Engineer: The target is a CheY or CheY-like receiver domain from Pseudomonadota: MKILITEDEPIVADELEAIVTDLGHQVVGIAGSSRRAFKLAETTGCDLAFVDVHLSDGMTGPAVARHLSEDAHATVIFTTSNPRHVPADFSSACGILVKPYSEHSVKSAVAFVVDCMETGRSLRPKPRTLELSPAYAARWKVS

The starting nanobody, numbered sequentially along its chain, is: EVQLVESGGGLVQAGGSLRLSCVASGINISDNRMAWYRQPPGNERDWVATIFETDTAYADSVKGRFTVSRDNAKNTLYLQMNSLEPEDTATYYCWDVRNAIWGQGTLVTVSS

A model of the two together, with the target as the first chain:
């Protein structure tokens, strides 16, 4: 999978990059702001994105997630310390990982989401640490 | 233990209205993202609506006709369904986004 990371804290972004690279995925870019994220999406494309709600240019994560999901047709996972800032429709993202998260939580969430992206349905139990969008739960036939 | 109990289903003619209720116990619905799903006969379960605090979202097929709401004092989720169509015939379920427990559902049948 080609993965875009939208995160303005460099240590967090580097940790996410290391985790997904260890799973065999390719990080196509790291963006700390909405403006950078939009540019990277246009020039590189991505299959999956991590999006923090709070970026260096404000609480612009929801707008990034909506663009990546609806316009770029990527699958988006929010990362946030406060899930209450994610809109009711998840900005068309598939789910939320609440900070702080473990390496295991990220690996489990990515494995689950990638399986669903590739097969169109859940092949393994949803990790408890992934808060899945109701629309995607229906789409991926998660029980 | 979390329990969700749906009610208010029944037989209604096309163009009619119904209000569904979901009474929750074991959770506080004001703290959670709550959703309505429906399962048409012989089909997969579909998402209908989600509510979190004052924010709401709807599937395109029901937007403008259905309204999700809640009464936090009664720990009850509602779905107001107006301008019902035969395609709305389904068993309706409520759902807490964090929990995996389904209730029995409530059957809505819309006749032409």
């Amino acid at each position: 999978m080609k993965i875009l990371i939208t995160e303005d804290e460099p240590i967090v972004a580097d940790e996410l990059e290391a985790i997904v690279t260890d799973l065999g995925h390719q990080v196509v870019g790291i963006a700390g702001s909405s403006r950078r994220a939009f540019k990277l999406a246009e020039t590189t494309g991505c299959d999956l994105a991590f999006v923090d709600v709070h970026l260096s240019d404000g609480m612009t994560g929801p707008a990034v997630a909506r663009h990546l999901s609806e316009d770029a047709h990527a699958t988006v996972i929010f990362t946030t310390s406060n899930p209450r800032h994610v809109p009711a429709d998840f900005s068309s993202a598939c789910g939320i990982l609440v900070k702080p998260y473990s390496e295991h939580s990220v690996k489990s969430a990515v494995a689950f989401v990638v399986d669903c992206m590739e097969t169109g349905r859940s092949l393994r139990p949803k990790p408890r640490t992934l808060e899945l969008s109701p629309a995607y739960a229906a789409r991926w036939k998660v029980s | 233990e979390v329990q969700l109990v749906e009610s208010g289903g029944g037989l209604v003619q096309a163009g009619g209205s119904l209000r569904l209720s979901c009474v929750a116990s074991g959770i506080n619905i004001s703290d959670n993202r709550m959703a309505w799903y429906r399962q048409p006969p012989g089909n997969e379960r579909d998402w209908v609506a989600t509510i979190f605090e004052t924010d709401t979202a709807y599937a395109d097929s029901v937007k403008g006709r259905f309204t999700v709401s809640r009464d936090n004092a009664k720990n009850t989720l509602y779905l107001q369904m107006n301008s019902l169509e035969p395609e709305d015939t389904a068993t309706y379920y409520c759902w807490d986004v964090r929990n995996a427990i389904w209730g029995q559902g409530t059957l809505v049948t819309v006749s032409s």

Where does it sit?

Analyst: Against the target's loop at V86–F90, its helical R84 and P134, and nearby E131. All three CDRs and some framework residues make contact. Every structure and binding effect here is computed, not measured.

Engineer: Binder F52 rests against target R84, and binder R98 grazes target E131. Does F52L/R98K give the target a stronger partner?

Analyst: Yes, a stronger one is predicted, and it becomes the baseline. L52 still meets R84, while K98 has no lasting contact. Leucine may fit better, but neither mutation is isolated.

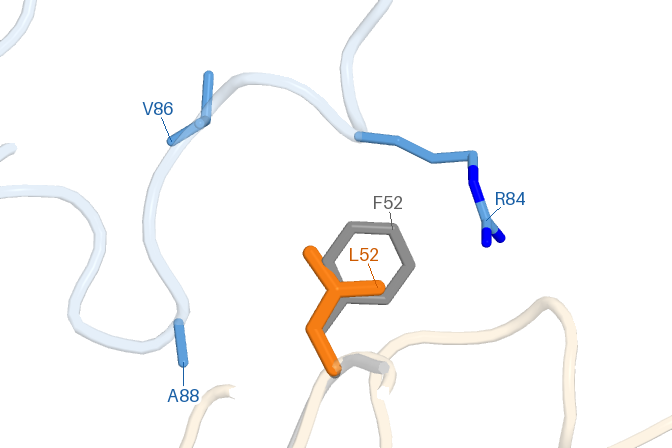
F52L near target R84, V86 and A88, with old side chains gray, new ones orange and target residues blue. Here and below, any dashes link polar atoms that lie close in one sampled model; the text follows the consensus of the predictions, so the two can differ.

Engineer: Does R33G/V97L improve or worsen binding? In CDR1, R33 hydrogen-bonds to the target backbone at P83, V86 and P87, touches F90 and salt-bridges E131. In CDR3, V97 contacts target E131 and P134.

Analyst: It greatly worsens predicted binding, and no reliable pose emerges. Glycine cannot replace arginine's polar network, a likely cause, though L97 could contribute.

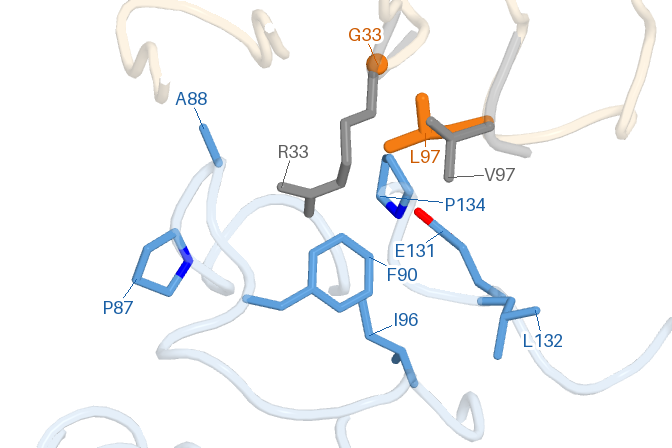
R33G/V97L overlaid on the baseline pose, near target F90, E131 and P134.

Engineer: D31 and L52 contact target R84, D55 hydrogen-bonds to target A88's backbone, and T56 brushes A88. Does D31E/L52H/D55E/T56D make a better or worse binder?

Analyst: A far worse one, by prediction, with its placement uncertain. The longer E55 might misplace that hydrogen bond, but the mutations share the suspicion.

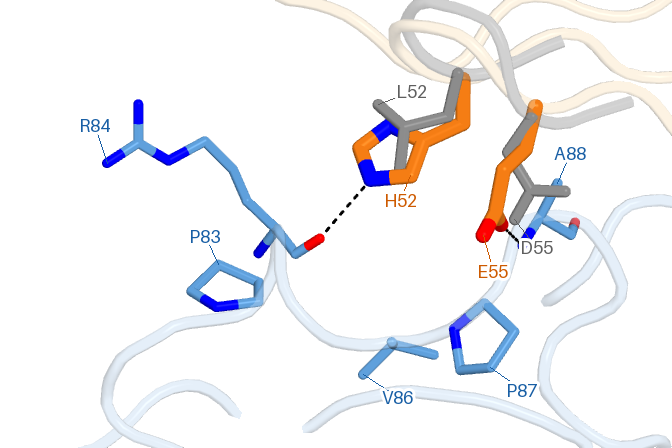
L52H and D55E near target R84 and A88.

Engineer: Is E53F/T54S/K98R/A100D a stronger partner? E53 salt-bridges target R84; the others have no stable contacts.

Analyst: Yes, it is predicted stronger and becomes the baseline. F53 leans on R84, R98 salt-bridges target E131, and binder W95 now meets target P134 and A137. S54 and D100 stay clear. These gains may outweigh the lost charge pair.

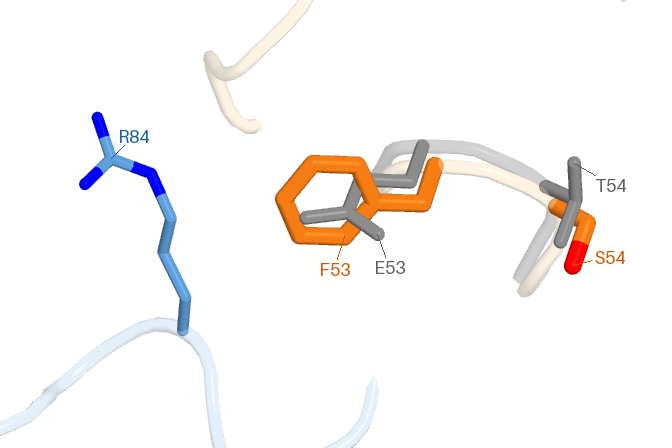
E53F and T54S near target R84.

Engineer: Neither N28 nor M34, both in CDR1, holds a target contact. How does N28S/M34L affect binding?

Analyst: It worsens it in the model. The replacements make no steady contacts either, so contacts don't explain the loss.

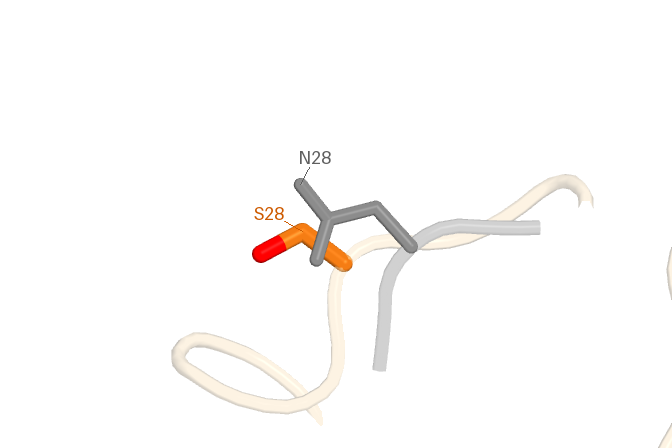
N28S, with no target residue close enough to draw.

Engineer: Does R33K/A57G make a better binder? R33 has its backbone bonds and salt bridge, and A57 touches target D89.

Analyst: A much worse one is expected, without a dependable pose. Lysine keeps the charge but lacks arginine's branched array of hydrogen-bond donors, which the target loop probably needs. Glycine may also loosen CDR2.

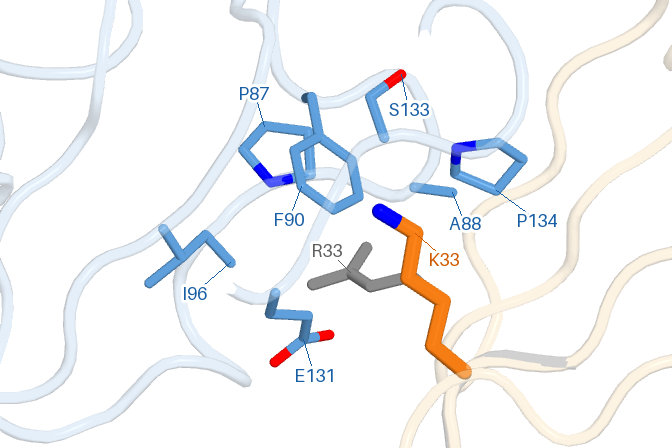
R33K overlaid on the baseline pose, near target P87, F90 and E131.

Engineer: D55 bonds to target A88, and R98 pairs with target E131. Is D55Y/R98K a stronger partner?

Analyst: No, it is predicted far weaker and cannot be placed reliably. An earlier baseline tolerates K98, so suspicion leans toward bulky tyrosine disrupting the A88 bond.

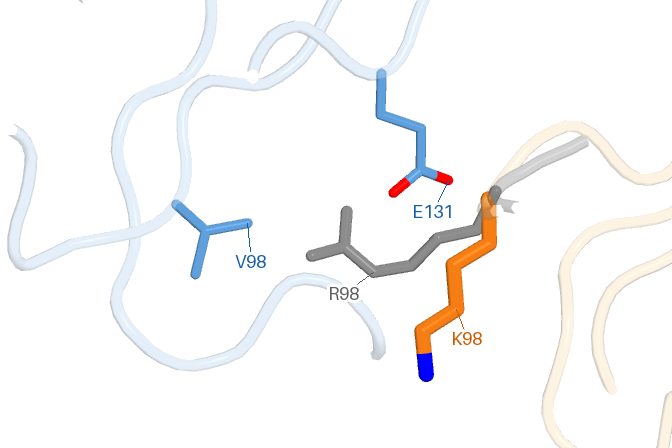
R98K near target V98 and E131.

Engineer: L52 and F53 both lie against target R84. Does L52P/F53Y improve binding?

Analyst: It sharply worsens modelled binding and leaves the pose unresolved. Proline restricts the backbone and may distort CDR2, although tyrosine's part is unknown.

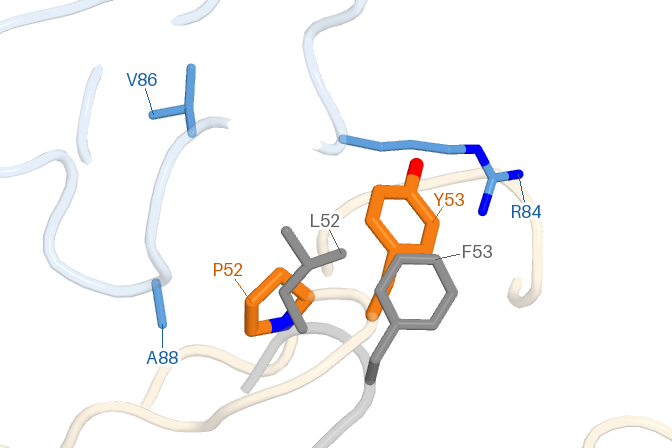
L52P/F53Y near target R84, V86 and A88.

Engineer: M34L/L52F/F53G changes those same R84 contacts, plus the noncontacting M34. Better binder or worse?

Analyst: Worse, as computed. F52 keeps touching R84, while G53 and L34 hold no contacts. Binder D31 loses its hydrogen bond to R84, R33 loses its salt bridge but gains packing on target V86, and T50 moves from target A88 to P134. That suggests a less favorable seating.

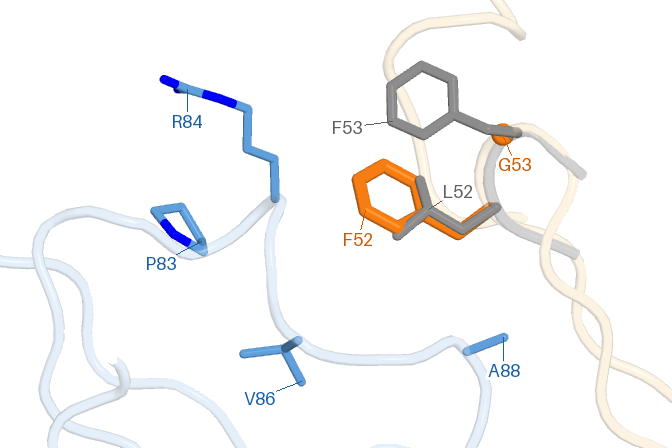
L52F and F53G near target P83, R84, V86 and A88.

Engineer: A35 sits against target P134, and A57 against target D89. Is A35I/A57H a stronger partner?

Analyst: No, a much weaker one is predicted, with no trustworthy pose. Both small side chains grow, so crowding is plausible at either site.

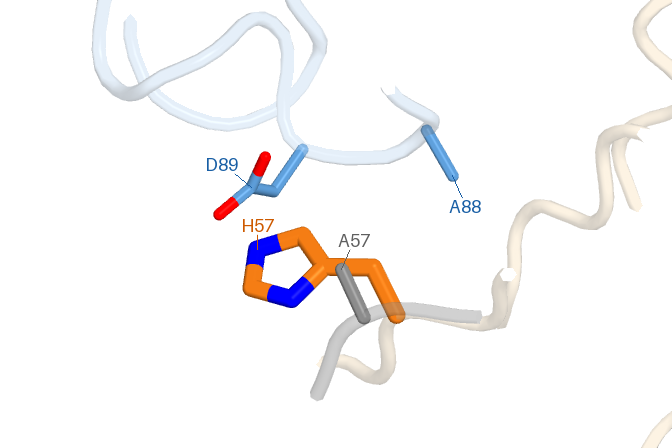
A57H near target A88 and D89.

Engineer: What does R33N/T50E do to binding? R33 links the target loop to E131, and T50 touches target A88.

Analyst: It worsens it greatly in the prediction, and no clear pose forms. Asparagine is short and uncharged, and E50 could bring an unwelcome negative charge near target D89.

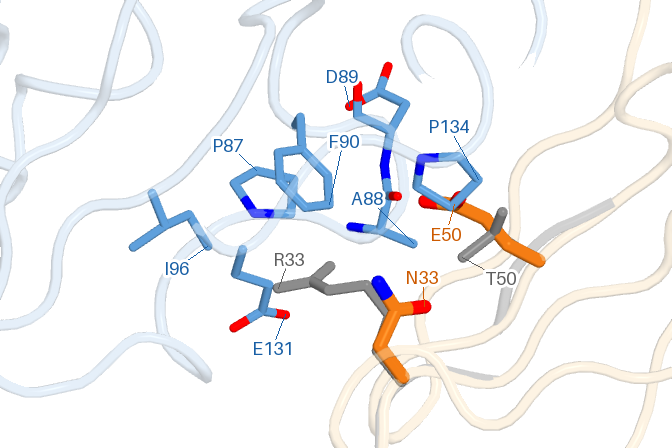
R33N/T50E overlaid on the baseline pose, near target A88, D89 and E131.

Engineer: Does L52F/F53L/R98L make a better binder? L52 and F53 contact target R84, and R98 salt-bridges target E131.

Analyst: A far worse one, the model says. F52 reaches target R84 and A88, while binder T50 loses A88. L53 only skims R84, and L98 only skims E131. The missing salt bridge may matter, as may the returning phenylalanine.

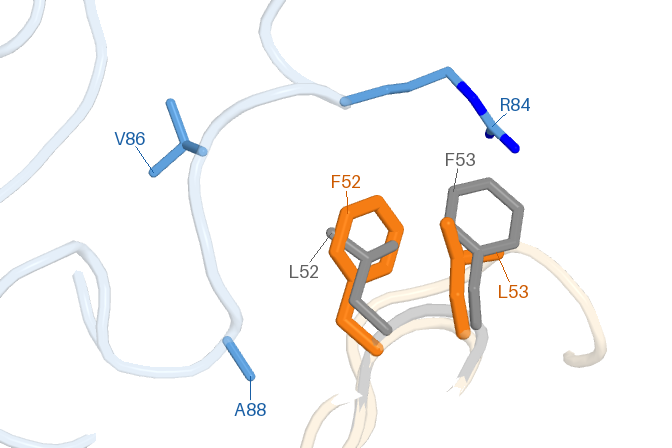
L52F and F53L near target R84, V86 and A88.

Engineer: Is R33V/T56I a stronger partner? It changes R33, with its polar network, and T56, which brushes target A88.

Analyst: No, it is predicted far weaker, with no settled pose. Valine's side chain offers neither hydrogen bonds nor charge, which probably matters more than the marginal contact at 56.

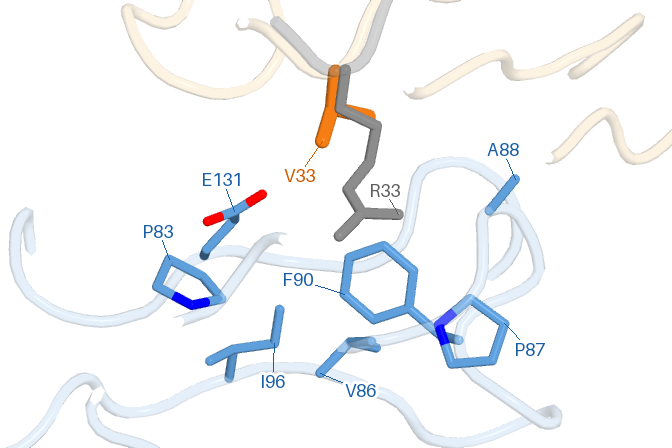
R33V overlaid on the baseline pose, near target P83, V86, P87 and E131.

Engineer: F53 touches target R84, T56 brushes target A88, and W95 in CDR3 contacts target P134 and A137. Does F53V/T56D/W95F improve or worsen binding?

Analyst: It improves predicted binding and becomes the baseline. V53 and F95 have no steady contacts, D56 still brushes A88, and binder Y37 loses target A138. Binder D100 gains a salt bridge to target K126, which may help. The large aromatic side chains appear dispensable.

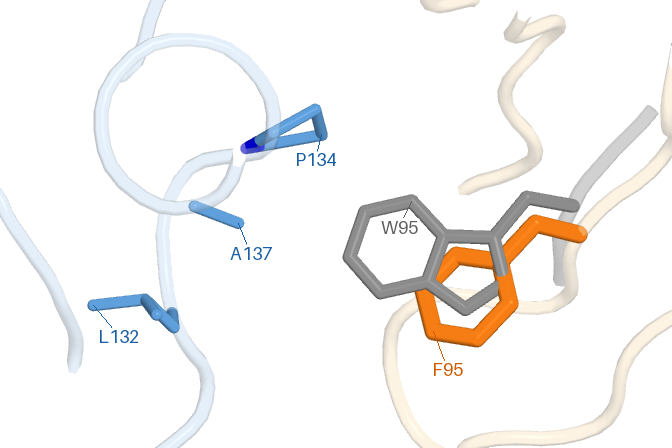
W95F near target L132, P134 and A137.

Engineer: D56 barely reaches target A88, and F95 holds no contact. Does D56T/F95Q make a better or worse binder?

Analyst: A better one, by prediction, so it is the new baseline. T56 brushes A88 and Q95 grazes target P134. Yet binder Y37 loses its hydrogen bond to P134's backbone, and the D100 salt bridge disappears. The contacts don't account for this gain.

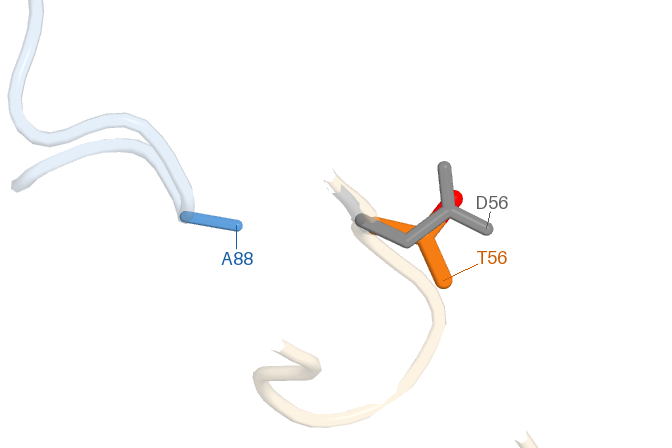
D56T near target A88.

Engineer: D31 now both hydrogen-bonds and salt-bridges to target R84, A35 meets target P134, and R98 pairs with target E131. Is D31S/A35F/R98K a stronger partner?

Analyst: No, a far weaker one is expected, and its pose is uncertain. Serine removes a charge, phenylalanine may crowd P134, and lysine may not sustain the E131 pairing.

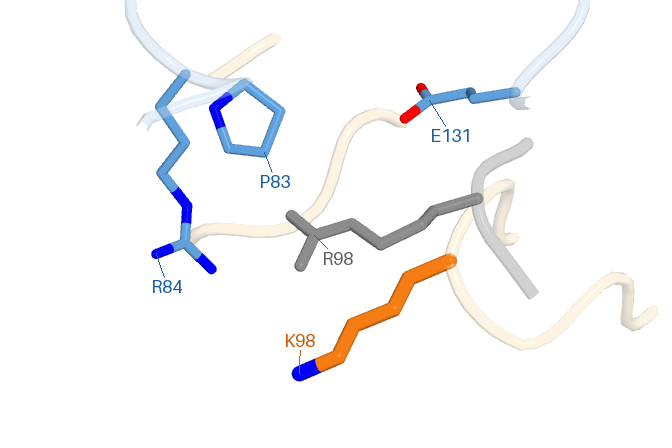
R98K near target P83, R84 and E131.

Engineer: L52 touches target R84, Q95 grazes target P134, V97 contacts target E131 and P134, and D100 skims target K126. Does L52F/Q95W/V97T/D100E improve binding?

Analyst: It greatly worsens computed binding. T97 hydrogen-bonds to E131 and keeps P134, E100 salt-bridges K126, and binder Y37 regains its hydrogen bond. F52 stays on R84, and W95 has no lasting contact. Binder D31 and T50 lose packing, so the new polar bonds may come with a poorer fit.

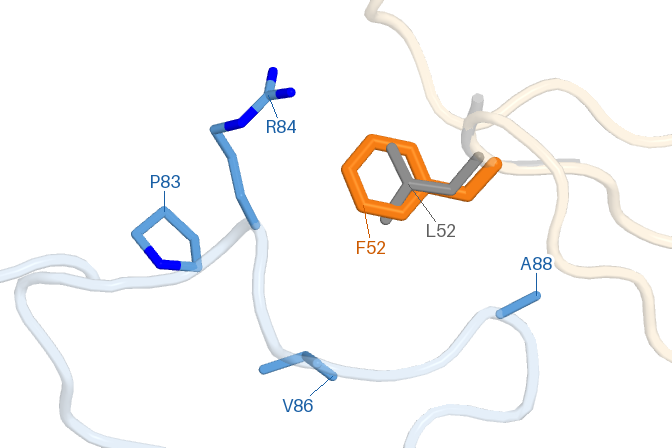
L52F near target P83, R84, V86 and A88.

Engineer: Which candidate is best overall?

Analyst: The one from D56T/F95Q, predicted to bind far better than the start, with a confident interface. Its net mutations are F52L/E53V/T54S/W95Q/A100D: EVQLVESGGGLVQAGGSLRLSCVASGINISDNRMAWYRQPPGNERDWVATILVSDTAYADSVKGRFTVSRDNAKNTLYLQMNSLEPEDTATYYCQDVRNDIWGQGTLVTVSS

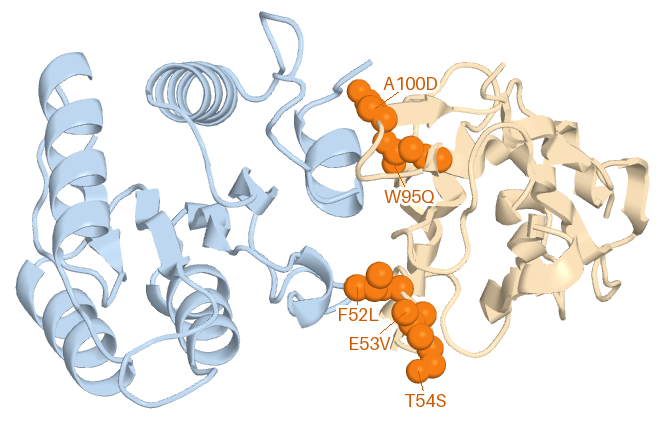
The final complex, target pale blue and binder pale orange, with side chains that differ from the start as orange spheres.

Engineer: What does this target want from a binder?

Analyst: The predictions favor arginine at binder position 33, bonding to the target loop's backbone and to E131. Every candidate replacing it loses a reliable pose, though each carries another mutation. They also favor complementary charges, with binder R98 facing target E131 and binder D31 facing target R84, plus the short D55 bonding to target A88.

Around target P134, they favor a small A35 alongside binder Y37, W47 and V97. In CDR2, compact T50 and A57 suit the target's A88–D89 stretch, and leucine suits position 52, where every candidate restoring phenylalanine fares worse. Positions 53 and 95 need no aromatic ring.

Since the mutations come in groups, these preferences are inferences. On that basis, the predictions favor avoiding bulk at 35, 55 and 57, proline at 52, and extra polar bonds gained at the expense of existing packing.